# Reviewing an antibody Fv against the IrrE N-terminal-like domain

A single exposed tyrosine sits among lysines on one strand of this target, and an aromatic cluster on the antibody's light chain settles against it. The target is an IrrE N-terminal-like domain-containing protein from Erysipelotrichaceae. The binder is an antibody Fv, made of a heavy variable domain (VH) and a light variable domain (VL). Every structure and every effect on binding described here is computed by a prediction model; nothing has been measured in a laboratory.

Residues are numbered sequentially along each chain as shown, not by an antibody scheme.

Target sequence: MKLPKKLYICGIKFEIVEKPVICKGDTGLTRGLVNFLNDTIEIDSELSDDRKVQVLIHECLHAIFDLSGNTEICTDEKAVQSIATAVYCTLKENNLLSFL

Starting binder: VH: QVQLQQPGADLVRPGVSVKLSCKASGYTFTSYIMNWVKQRPGQGLEWIGMIIPSLDVPRLSQKFKDKATLTVDKSSSTAYMQLSSPTSEDSAVYYCAREHKKHDAFDYWGQGTLVTVSA VL: DIVLTQSPASLTVSLGQRATISCRASKSLYFFLFNDLEWYQQKPGQPPKLLIYRASNLESGIPARFSGSGSRTDFTLTINPVEADDVATYYCQQDLEYPDTFGGGTKLEIK

Folding the sequences together gives this model.
């Protein structure tokens, strides 16, 4: 499944960018990053297609929680990851990814 | 005033890479995606790819992934497209076009560079 | 890749008449409140010029005799009334998905 070119999250347009090596902080590599300074969502280009979709959902949740003012949930990476996994599975099991 | 300046023509020998320039002025270069479009004489428009200048991240159509390389020089507000190993099939006008930040349409275009690959 | 099919390939109209140009997409272009379809005008020796963005929005500085309509897969550019300055080739473009694609163009001529 190809990633979409763009997404609207809470009315804000985010450009979806696939790139190798996404850095977060001095020592961390990450598979995804939502960047509110330039309204982009970065996805690790080396991931499998299924993993790219999972990471995209994860970053979308970060954007949703931040833009809706749910900062405590937004910073809880374990909660975001568990919700993202559940959303991905629900969409895939019901063939809803083809609508996205 | 927004302007995208391209050289009018470039005569190219087969197999010799050529690098086309598109110099932007009148706006914040790093805030807008730059697109490249090919038009063969008497034919339609074909999207080559785009580059996000702030991230220096290009995206190419599959057809051009081994033919074109997109780069930027932020300090001179200039986008570049390099054509590798040109053939007669690469003889065309090449446009740069700015993508509008909100609605994504190409709101400003360069005048185009006519590339002629001598046989 | 999303294919855009324009019809007709060429169109001849009289001054002051209505010209109607069709663009049909191989996939719905409707996404989050918008149809991601643009119209451009290209005169010989010039770059394309944006006329309509998001199917129906008139670009600043474009005369009101140009209008866009349609949704999802079927889109129309209307020029009414046609003036001598409108002799050009018209292209539709989708920017919903990579790669961006253009229609094959419609050449407008005046009798």
């Amino acid at each position: 499944m190809k990633l979409p070119k763009k997404l609207y999250i809470c009315g804000i347009k985010f450009e979806i960018v696939e790139k190798p090596v996404i850095c977060k902080g001095d020592t961390g590599l990450t598979r995804g990053l939502v960047n509110f300074l330039n309204d982009t969502i970065e996805i690790d280009s080396e991931l499998s297609d299924d993993r790219k979709v999972q990471v995209l959902i994860h970053e979308c949740l970060h954007a949703i929680f931040d833009l809706s003012g749910n900062t405590e949930i937004c910073t809880d990476e374990k909660a975001v990851q568990s919700i993202a996994t559940a959303v991905y599975c629900t969409l895939k099991e019901n063939n809803l990814l083809s609508f996205l | 005033q927004v302007q995208l300046q391209q050289p009018g023509a470039d005569l190219v020998r087969p197999g010799v890479s050529v690098k086309l320039s598109c110099k932007a002025s009148g706006y914040t270069f790093t805030s807008y995606i730059m697109n490249w479009v090919k038009q063969r004489p008497g034919q339609g428009l074909e999207w080559i790819g785009m580059i996000i200048p702030s991230l220096d991240v290009p995206r190419l159509s599959q057809k051009f992934k081994d033919k074109a390389t997109l780069t930027v020089d932020k300090s001179s507000s200039t986008a570049y497209m390099q054509l590798s190993s040109p053939t007669s099939e690469d003889s065309a006008v090449y446009y740069c076009a700015r993508e509008h930040k909100k609605h994504d349409a190409f709101d400003y275009w360069g005048q185009g560079t006519l590339v002629t690959v001598s046989a | 890749d999303i294919v855009l099919t324009q019809s007709p390939a060429s169109l001849t109209v009289s001054l002051g008449q209505r010209a109607t140009i069709s663009c049909r997409a191989s996939k719905s272009l409707y996404f989050f409140l918008f149809n991601d379809l643009e119209w451009y005008q290209q005169k010989p020796g010039q770059p394309p010029k944006l006329l309509i963005y998001r199917a129906s929005n008139l670009e600043s500085g474009i005369p009101a005799r140009f209008s866009g309509s349609g949704s999802r897969t079927d889109f129309t550019l209307t020029i009414n009334p046609v003036e001598a300055d409108d002799v050009a080739t018209y292209y539709c473009q989708q920017d919903l998905e990579y790669p961006d694609t253009f229609g094959g163009g419609t050449k407008l001529e005046i009798k």

The tyrosine is target Tyr8. In the starting model, VL Phe31, Phe32 and Phe34 in CDR-L1 pack on it, and VL Arg54 hydrogen-bonds to it. Around it, VL Asp36 forms a salt bridge with target Lys6, and VL Asp100 forms one with target Lys5. VH covers the neighbouring strand: CDR-H2 lies over target Val17, Glu18 and Lys19, while CDR-H3 reaches target Lys13 and Glu15. Each step below is compared with the reference, meaning the best design so far.

## Step 1: VH Leu55Arg

VH Leu55 sits in CDR-H2 and packs on target Val17. The substitution puts a long, positively charged side chain there. The Leu55Arg variant is predicted to bind the target far less tightly than the reference, which stays as it is. The model finds no reliable placement for Arg55, so its new contacts cannot be described. A likely reason is that a charged group is a poor replacement for a greasy one against valine.

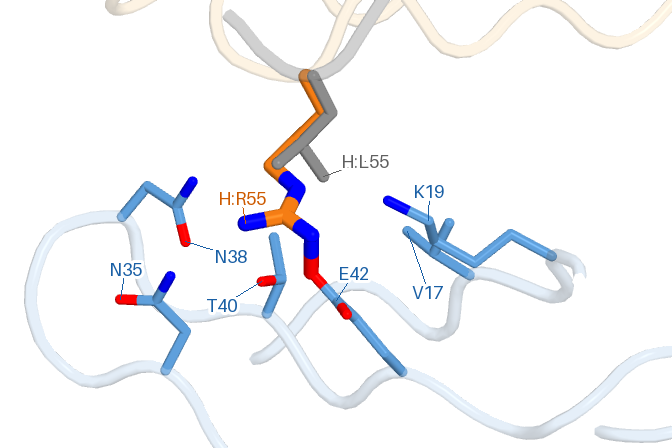
Close-up of VH Leu55Arg with target Val17, Lys19, Asn35, Asn38, Thr40 and Glu42; the old side chain is gray, the new one orange and the target's residues blue. These views use one predicted model apiece and draw its polar contacts as dashes; the discussion ignores those that don't recur across predictions.

## Step 2: VH Val57Gly with VL Phe32Leu

VH Val57, also in CDR-H2, packs on target Val17 and Lys19. VL Phe32, in CDR-L1, packs on target Tyr8. Glycine removes the first side chain, and leucine replaces the second with a nonaromatic one. Applied together, the two substitutions are predicted to be strongly detrimental to binding, and the reference is kept. Neither new residue is placed with confidence. Both changes give up hydrophobic or aromatic surface, which probably matters, but the pair cannot show which loss costs more.

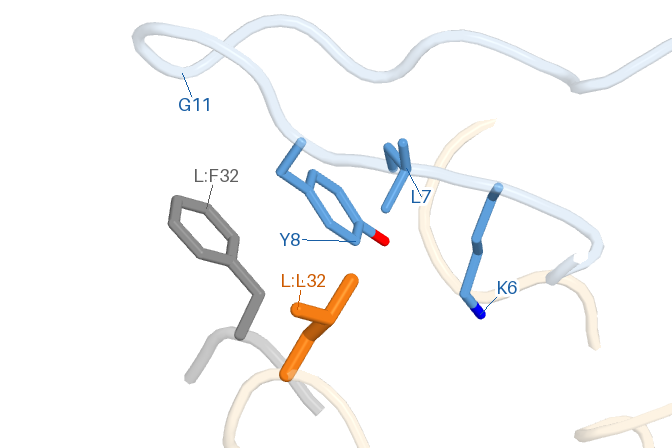
Close-up of VL Phe32Leu with target Lys6, Leu7, Tyr8 and Gly11.

## Step 3: VH Val57Trp with VL Glu97Asp

The same CDR-H2 position now receives a large aromatic residue in place of Val57, which packs on target Val17 and Lys19. In CDR-L3, VL Glu97 makes only slight contact with target Lys5, and aspartate shortens it while keeping its charge. The combined effect is predicted to be favorable for binding, and this design becomes the reference. Trp57 packs on target Val17, Glu18 and Lys19, and its side chain hydrogen-bonds to the backbone of Glu18. Asp97 still makes only marginal contact, with target Lys2 and Lys5. Tryptophan's larger surface is the more visible change, though the two substitutions are not tested apart.

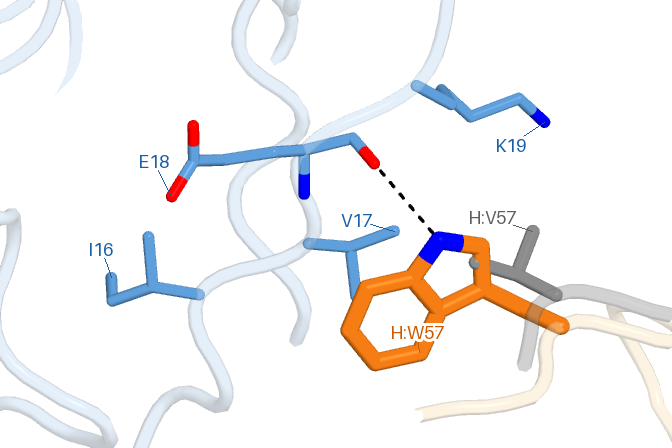
Close-up of VH Val57Trp with target Ile16, Val17, Glu18 and Lys19.

## Step 4: VL Phe32Tyr

VL Phe32 still packs on target Tyr8. This substitution keeps the aromatic ring and adds a hydroxyl. The model scores Phe32Tyr as an improvement on the reference, and it is carried forward. Tyr32 packs on Tyr8 just as phenylalanine does, while the backbone hydrogen bond from VH Lys102 to target Lys13 disappears. The listed contacts therefore do not explain the gain; the added polarity may suit the edge of this aromatic patch.

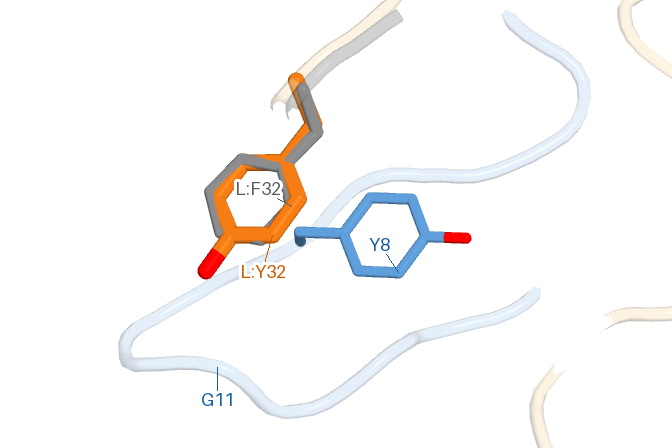
Close-up of VL Phe32Tyr with target Tyr8 and Gly11.

## Step 5: VL Tyr32Ala

The reference now has VL Tyr32 against target Tyr8, and alanine cuts that side chain down to a methyl group. The Tyr32Ala variant is likely a poorer binder than the reference, according to the prediction, so tyrosine stays. Ala32 still touches Tyr8, but with far less surface to offer. Losing both the ring and the hydroxyl is the probable reason.

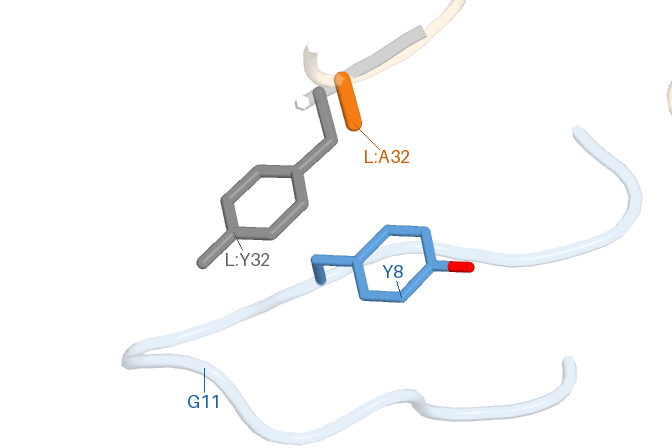
Close-up of VL Tyr32Ala with target Tyr8 and Gly11.

## Step 6: VH Leu55Tyr with VH His100Asn

In the current reference, VH Leu55 packs on target Val17 and Thr40. VH His100, in CDR-H3, only grazes target Lys13. Tyrosine brings size and a hydroxyl to the first position; asparagine puts a smaller polar group at the second. This double variant is predicted to bind less tightly than the reference, which remains unchanged. Tyr55 hydrogen-bonds to target Asn35, Thr40 and Glu42 and packs on the latter two, but its packing on Val17 is gone. Asn100 makes no lasting contact. The new polar contacts may not repay the lost hydrophobic one, although His100Asn could also contribute.

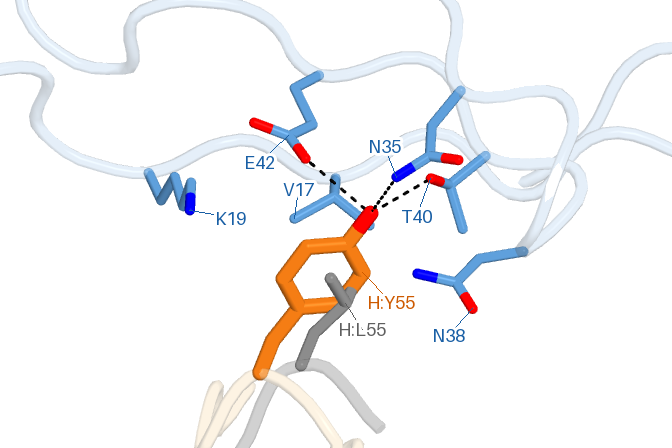
Close-up of VH Leu55Tyr with target Val17, Lys19, Asn35, Asn38, Thr40 and Glu42.

## Step 7: VH Asp104Ser

VH Asp104, in CDR-H3, forms salt bridges with target Lys6 and Lys13 and packs on Lys13. It also lies close to target Glu15, which carries the same negative charge. Serine removes the charge. Applied to this binder, Asp104Ser is predicted to be neutral for binding, and the reference keeps its aspartate. Ser104 hydrogen-bonds to Lys13, and VL Asp95 gains a salt bridge with Lys6. Relief from the repulsion near Glu15 may offset the lost attraction to the lysines.

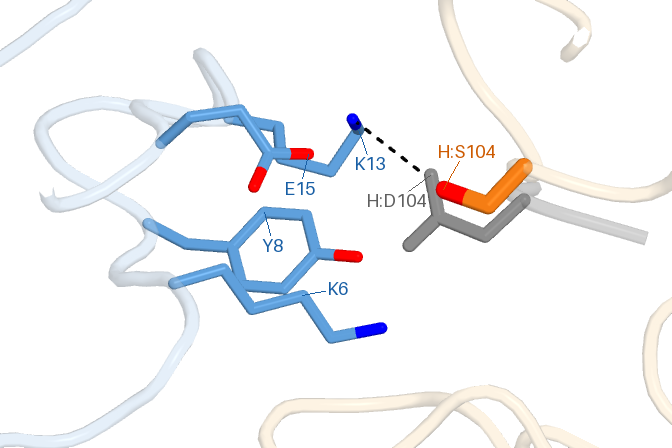
Close-up of VH Asp104Ser with target Lys6, Tyr8, Lys13 and Glu15.

## Step 8: VL Asp36Ser with VL Arg54Gly

VL Asp36, in CDR-L1, holds a salt bridge with target Lys6. VL Arg54, in CDR-L2, hydrogen-bonds to target Tyr8. Serine removes the charge from one, and glycine removes the side chain of the other. The predicted effect is strongly unfavorable for binding, so both original residues stay. Ser36 has only a faint contact with Lys6, and Gly54 has no stable one. VL Phe31 loses its packing on Lys6 and VL Phe34 its packing on Tyr8, while VL Asp95 gains a salt bridge with Lys6. Losing two polar anchors at once is a plausible cause, with the shares unresolved.

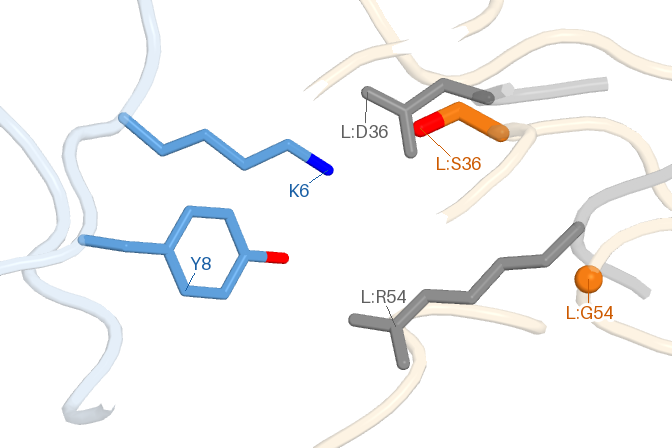
Close-up of VL Asp36Ser and VL Arg54Gly with target Lys6 and Tyr8.

## Step 9: VH His100Tyr with VL Tyr32Ser

VH His100 is again a marginal neighbour of target Lys13, and VL Tyr32 packs on target Tyr8. Here the CDR-H3 position gains an aromatic phenol while the CDR-L1 position loses one. The model rates the pair as a large regression from the reference, which is retained. Tyr100 finds no stable contact with the target. Ser32 still touches Tyr8, and VL Asp95 gains a salt bridge with target Lys6. Serine's small, nonaromatic side chain probably covers Tyr8 poorly, but the effect of His100Tyr is not separated from it.

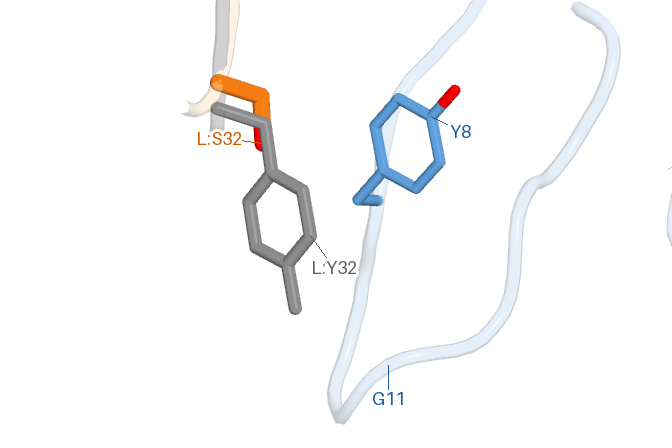
Close-up of VL Tyr32Ser with target Tyr8 and Gly11.

## Step 10: VL Tyr32Trp

Tryptophan now replaces VL Tyr32, the residue packing on target Tyr8, so the position stays aromatic but becomes larger. By prediction, Tyr32Trp is likely a poorer binder than the reference, and tyrosine is kept. Trp32 also packs on Tyr8, so the contacts alone do not account for the drop. Its greater bulk may fit less well here.

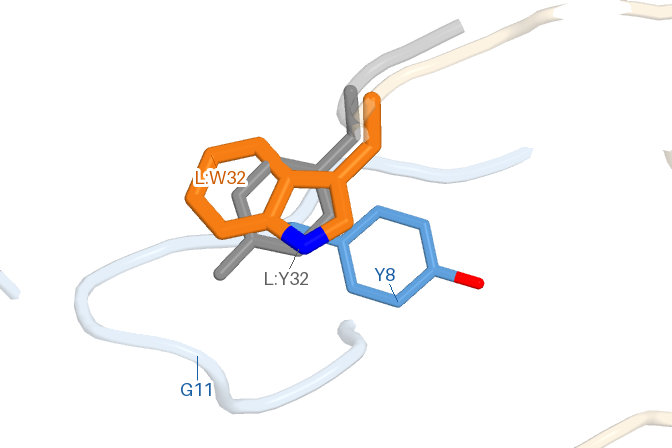
Close-up of VL Tyr32Trp with target Tyr8 and Gly11.

## Step 11: VL Asp100Gln

VL Asp100, in CDR-L3, forms a salt bridge with target Lys5. Glutamine is longer and uncharged. The Asp100Gln variant is predicted to bind about as tightly as the reference, which does not change. Gln100 packs on Lys5 instead of pairing with its charge, and VL Asp95 gains a salt bridge with target Lys6. These replacement contacts may compensate for the lost ion pair.

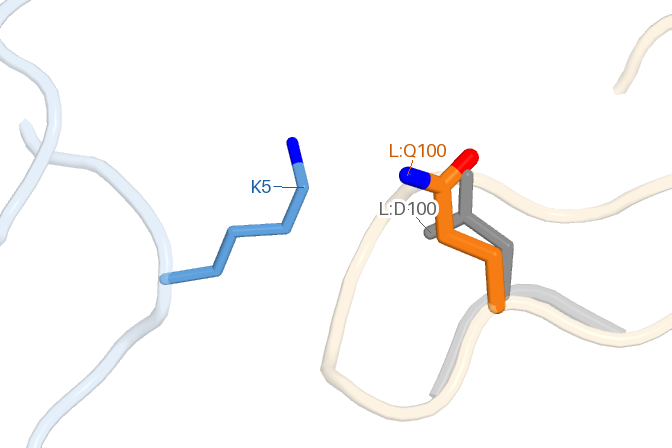
Close-up of VL Asp100Gln with target Lys5.

## Step 12: VH Ile52Met with VH Lys102Glu

VH Ile52, in CDR-H2, makes only light contact with target Val17. VH Lys102, in CDR-H3, makes similarly light contact with target Tyr8 and Lys13, the latter carrying the same positive charge. Methionine gives a longer, flexible hydrophobic side chain, and glutamate reverses the charge. Together the substitutions are predicted to be beneficial for binding, and they enter the reference. Met52 packs on target Glu15, Val17 and Thr40, and the backbone of Glu102 hydrogen-bonds to Lys13. VH Ile33 loses its packing on Glu15, and VH Asp104 loses its packing on Lys13. Wider hydrophobic reach and a better charge match near Lys13 both offer plausible reasons, but their contributions are not isolated.

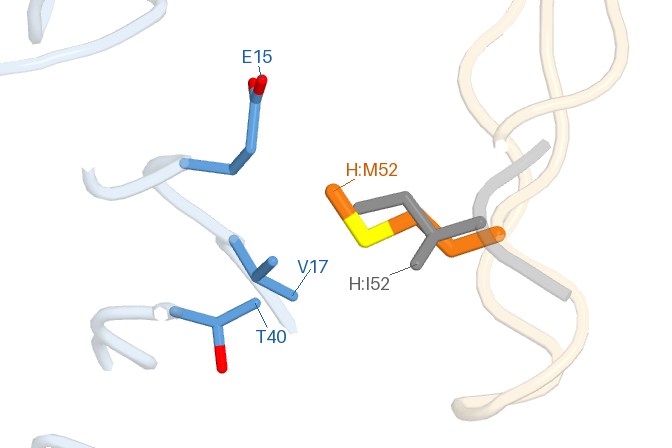
Close-up of VH Ile52Met with target Glu15, Val17 and Thr40.

## Step 13: VH Asp104Asn with VL Ser56Thr

VH Asp104 bridges target Lys6 and Lys13 while sitting near the like-charged Glu15. VL Ser56, in CDR-L2, has no stable contact with the target. Asparagine removes the charge at the first position but stays polar; threonine adds a methyl group at the second. The predicted effect of the pair is neutral for binding, and the reference stands. Asn104 hydrogen-bonds to both Lys13 and Glu15, and Thr56 remains without a stable contact. As with serine at position 104, easing the repulsion from Glu15 may balance the loss of the salt bridges.

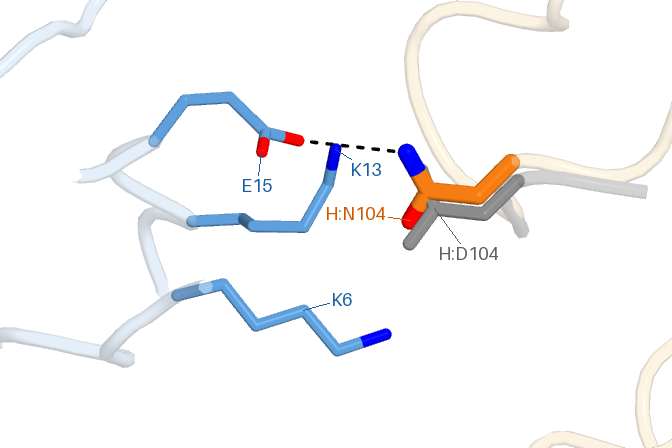
Close-up of VH Asp104Asn with target Lys6, Lys13 and Glu15.

## Step 14: VL Asp36Ser with VL Tyr98Leu

VL Asp36 forms its salt bridge with target Lys6. VL Tyr98, in CDR-L3, packs on target Lys5 and makes a backbone hydrogen bond to target Lys2. Serine removes a charge, and leucine replaces an aromatic ring with an aliphatic chain. In the model this pair is a large regression from the reference, which is left as it was. Ser36 barely reaches Lys6, whereas Leu98 keeps both of tyrosine's listed contacts. VL Asp95 gains a salt bridge with Lys6, evidently without rescuing the design. The missing charge at position 36 is the clearer suspect, though a cost from Tyr98Leu is not excluded.

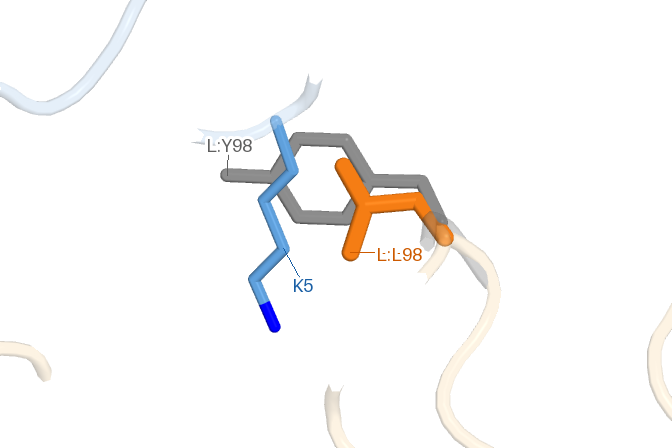
Close-up of VL Tyr98Leu with target Lys5.

## Step 15: VH Leu55Ala with VL Tyr32Phe

VH Leu55 packs on target Val17, and VL Tyr32 packs on target Tyr8. Alanine shortens the first side chain; phenylalanine removes only the hydroxyl from the second. The double variant is likely a poorer binder than the reference, by prediction, so neither substitution is adopted. Ala55 makes a backbone hydrogen bond to target Lys19 but no longer packs on Val17, and Phe32 still packs on Tyr8. VH Ser54 gains a hydrogen bond to target Asn38, while VH Trp57 loses its packing on Glu18. Reduced hydrophobic cover over Val17 may contribute, as may the missing hydroxyl.

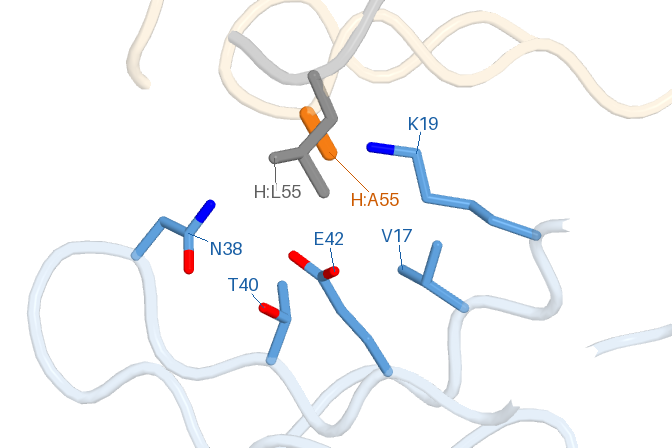
Close-up of VH Leu55Ala with target Val17, Lys19, Asn38, Thr40 and Glu42.

## Step 16: VL Tyr32Asn with VL Asp36Lys

Both positions lie in CDR-L1: VL Tyr32 packs on target Tyr8, and VL Asp36 forms a salt bridge with target Lys6. Asparagine removes the aromatic ring, and lysine reverses the charge opposite another lysine. This variant is predicted to bind less tightly than the reference, which is retained. Asn32 still touches Tyr8, but Lys36 has no stable contact and VL Phe34 no longer packs on Tyr8. VH Glu99 gains a salt bridge with Lys6, and VH Asp104 packs on it. Like charges at position 36 and the lost ring at position 32 are both likely costs.

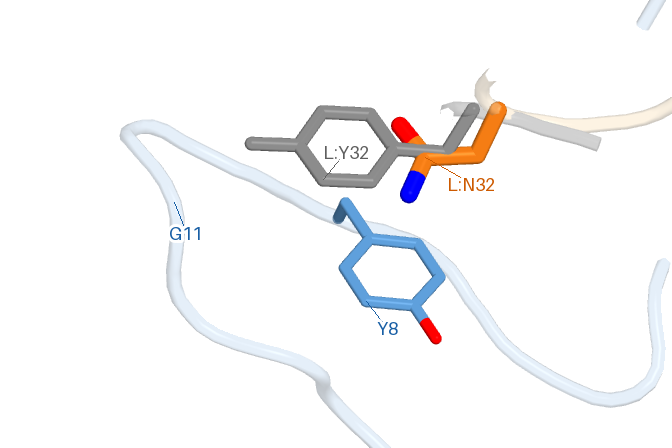
Close-up of VL Tyr32Asn with target Tyr8 and Gly11.

## Step 17: VH Ile33Phe with VL Phe34Val

VH Ile33, in CDR-H1, has slight contact with target Glu15. VL Phe34, in CDR-L1, packs on target Tyr8. The first position gains an aromatic ring and the second loses one. Applied to this binder, the pair is predicted to be strongly detrimental to binding, and the reference is unchanged. Phe33 packs on target Glu15, Val17 and Thr40, but VH Met52 gives up its packing on Glu15 and Val17 and moves onto Asn38. VH Trp57 also loses Val17. VH Ser54 gains a hydrogen bond to Asn38, and VH Leu55 packs on Glu42. Val34 only brushes Tyr8. Crowding around Val17 and weaker cover of Tyr8 are both plausible, and the pair does not separate them.

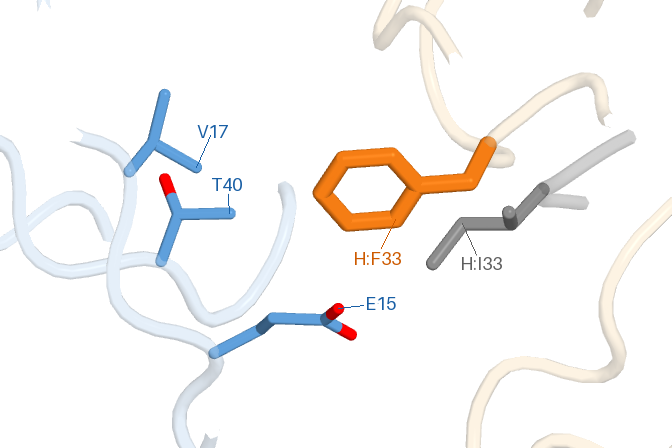
Close-up of VH Ile33Phe with target Glu15, Val17 and Thr40.

## The final design

The best design is the reference set at step 12. It carries VH Ile52Met, Val57Trp and Lys102Glu, with VL Phe32Tyr and Glu97Asp. It is predicted to bind far better than the starting binder, and its modelled interface carries moderate confidence.

Final binder: VH: QVQLQQPGADLVRPGVSVKLSCKASGYTFTSYIMNWVKQRPGQGLEWIGMIMPSLDWPRLSQKFKDKATLTVDKSSSTAYMQLSSPTSEDSAVYYCAREHKEHDAFDYWGQGTLVTVSA VL: DIVLTQSPASLTVSLGQRATISCRASKSLYFYLFNDLEWYQQKPGQPPKLLIYRASNLESGIPARFSGSGSRTDFTLTINPVEADDVATYYCQQDLDYPDTFGGGTKLEIK

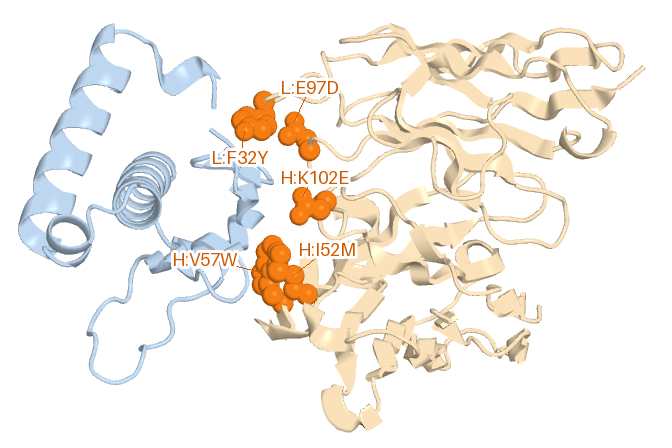
The whole final complex, with the target pale blue, the binder pale orange and the side chains that differ from the start shown as orange spheres.

## What this target wants from a binder

The predictions favor a hydrophobic VH surface over target Val17. At VH position 55, leucine outperforms arginine on its own, and tyrosine and alanine also lose, though each of those comes with a partner. At position 57, tryptophan appears in a winning pair and glycine in a losing one, which favors a large side chain. Methionine at position 52 looks useful, but arrives together with Lys102Glu. Adding bulk at position 33 carries a warning, again from a pair.

Target Tyr8 favors an aromatic partner at VL position 32, and specifically tyrosine. Alanine and tryptophan each lose alone; phenylalanine is weaker than tyrosine in the direct comparison. Serine and asparagine also lose, in pairs. Keeping phenylalanine at position 34 is prudent, though its replacement is tested only alongside another change.

The target's lysines favor acidic or polar neighbours, but not equally everywhere. VL Asp36, facing Lys6, looks worth keeping: every design that replaces it is predicted to be worse, always with a second substitution present. VL position 100 tolerates glutamine facing Lys5, and VH position 104 appears to tolerate serine or asparagine, so a formal charge is not essential at either. The gained VL Asp95 salt bridge with Lys6 appears in both neutral and losing designs, and so is no sign of improvement by itself.

The predictions advise against charge over Val17, against stripping the ring from VL position 32, and against giving up the acid facing Lys6. Testing the paired substitutions singly, above all Ile52Met and Lys102Glu, would settle much of what remains uncertain in the model.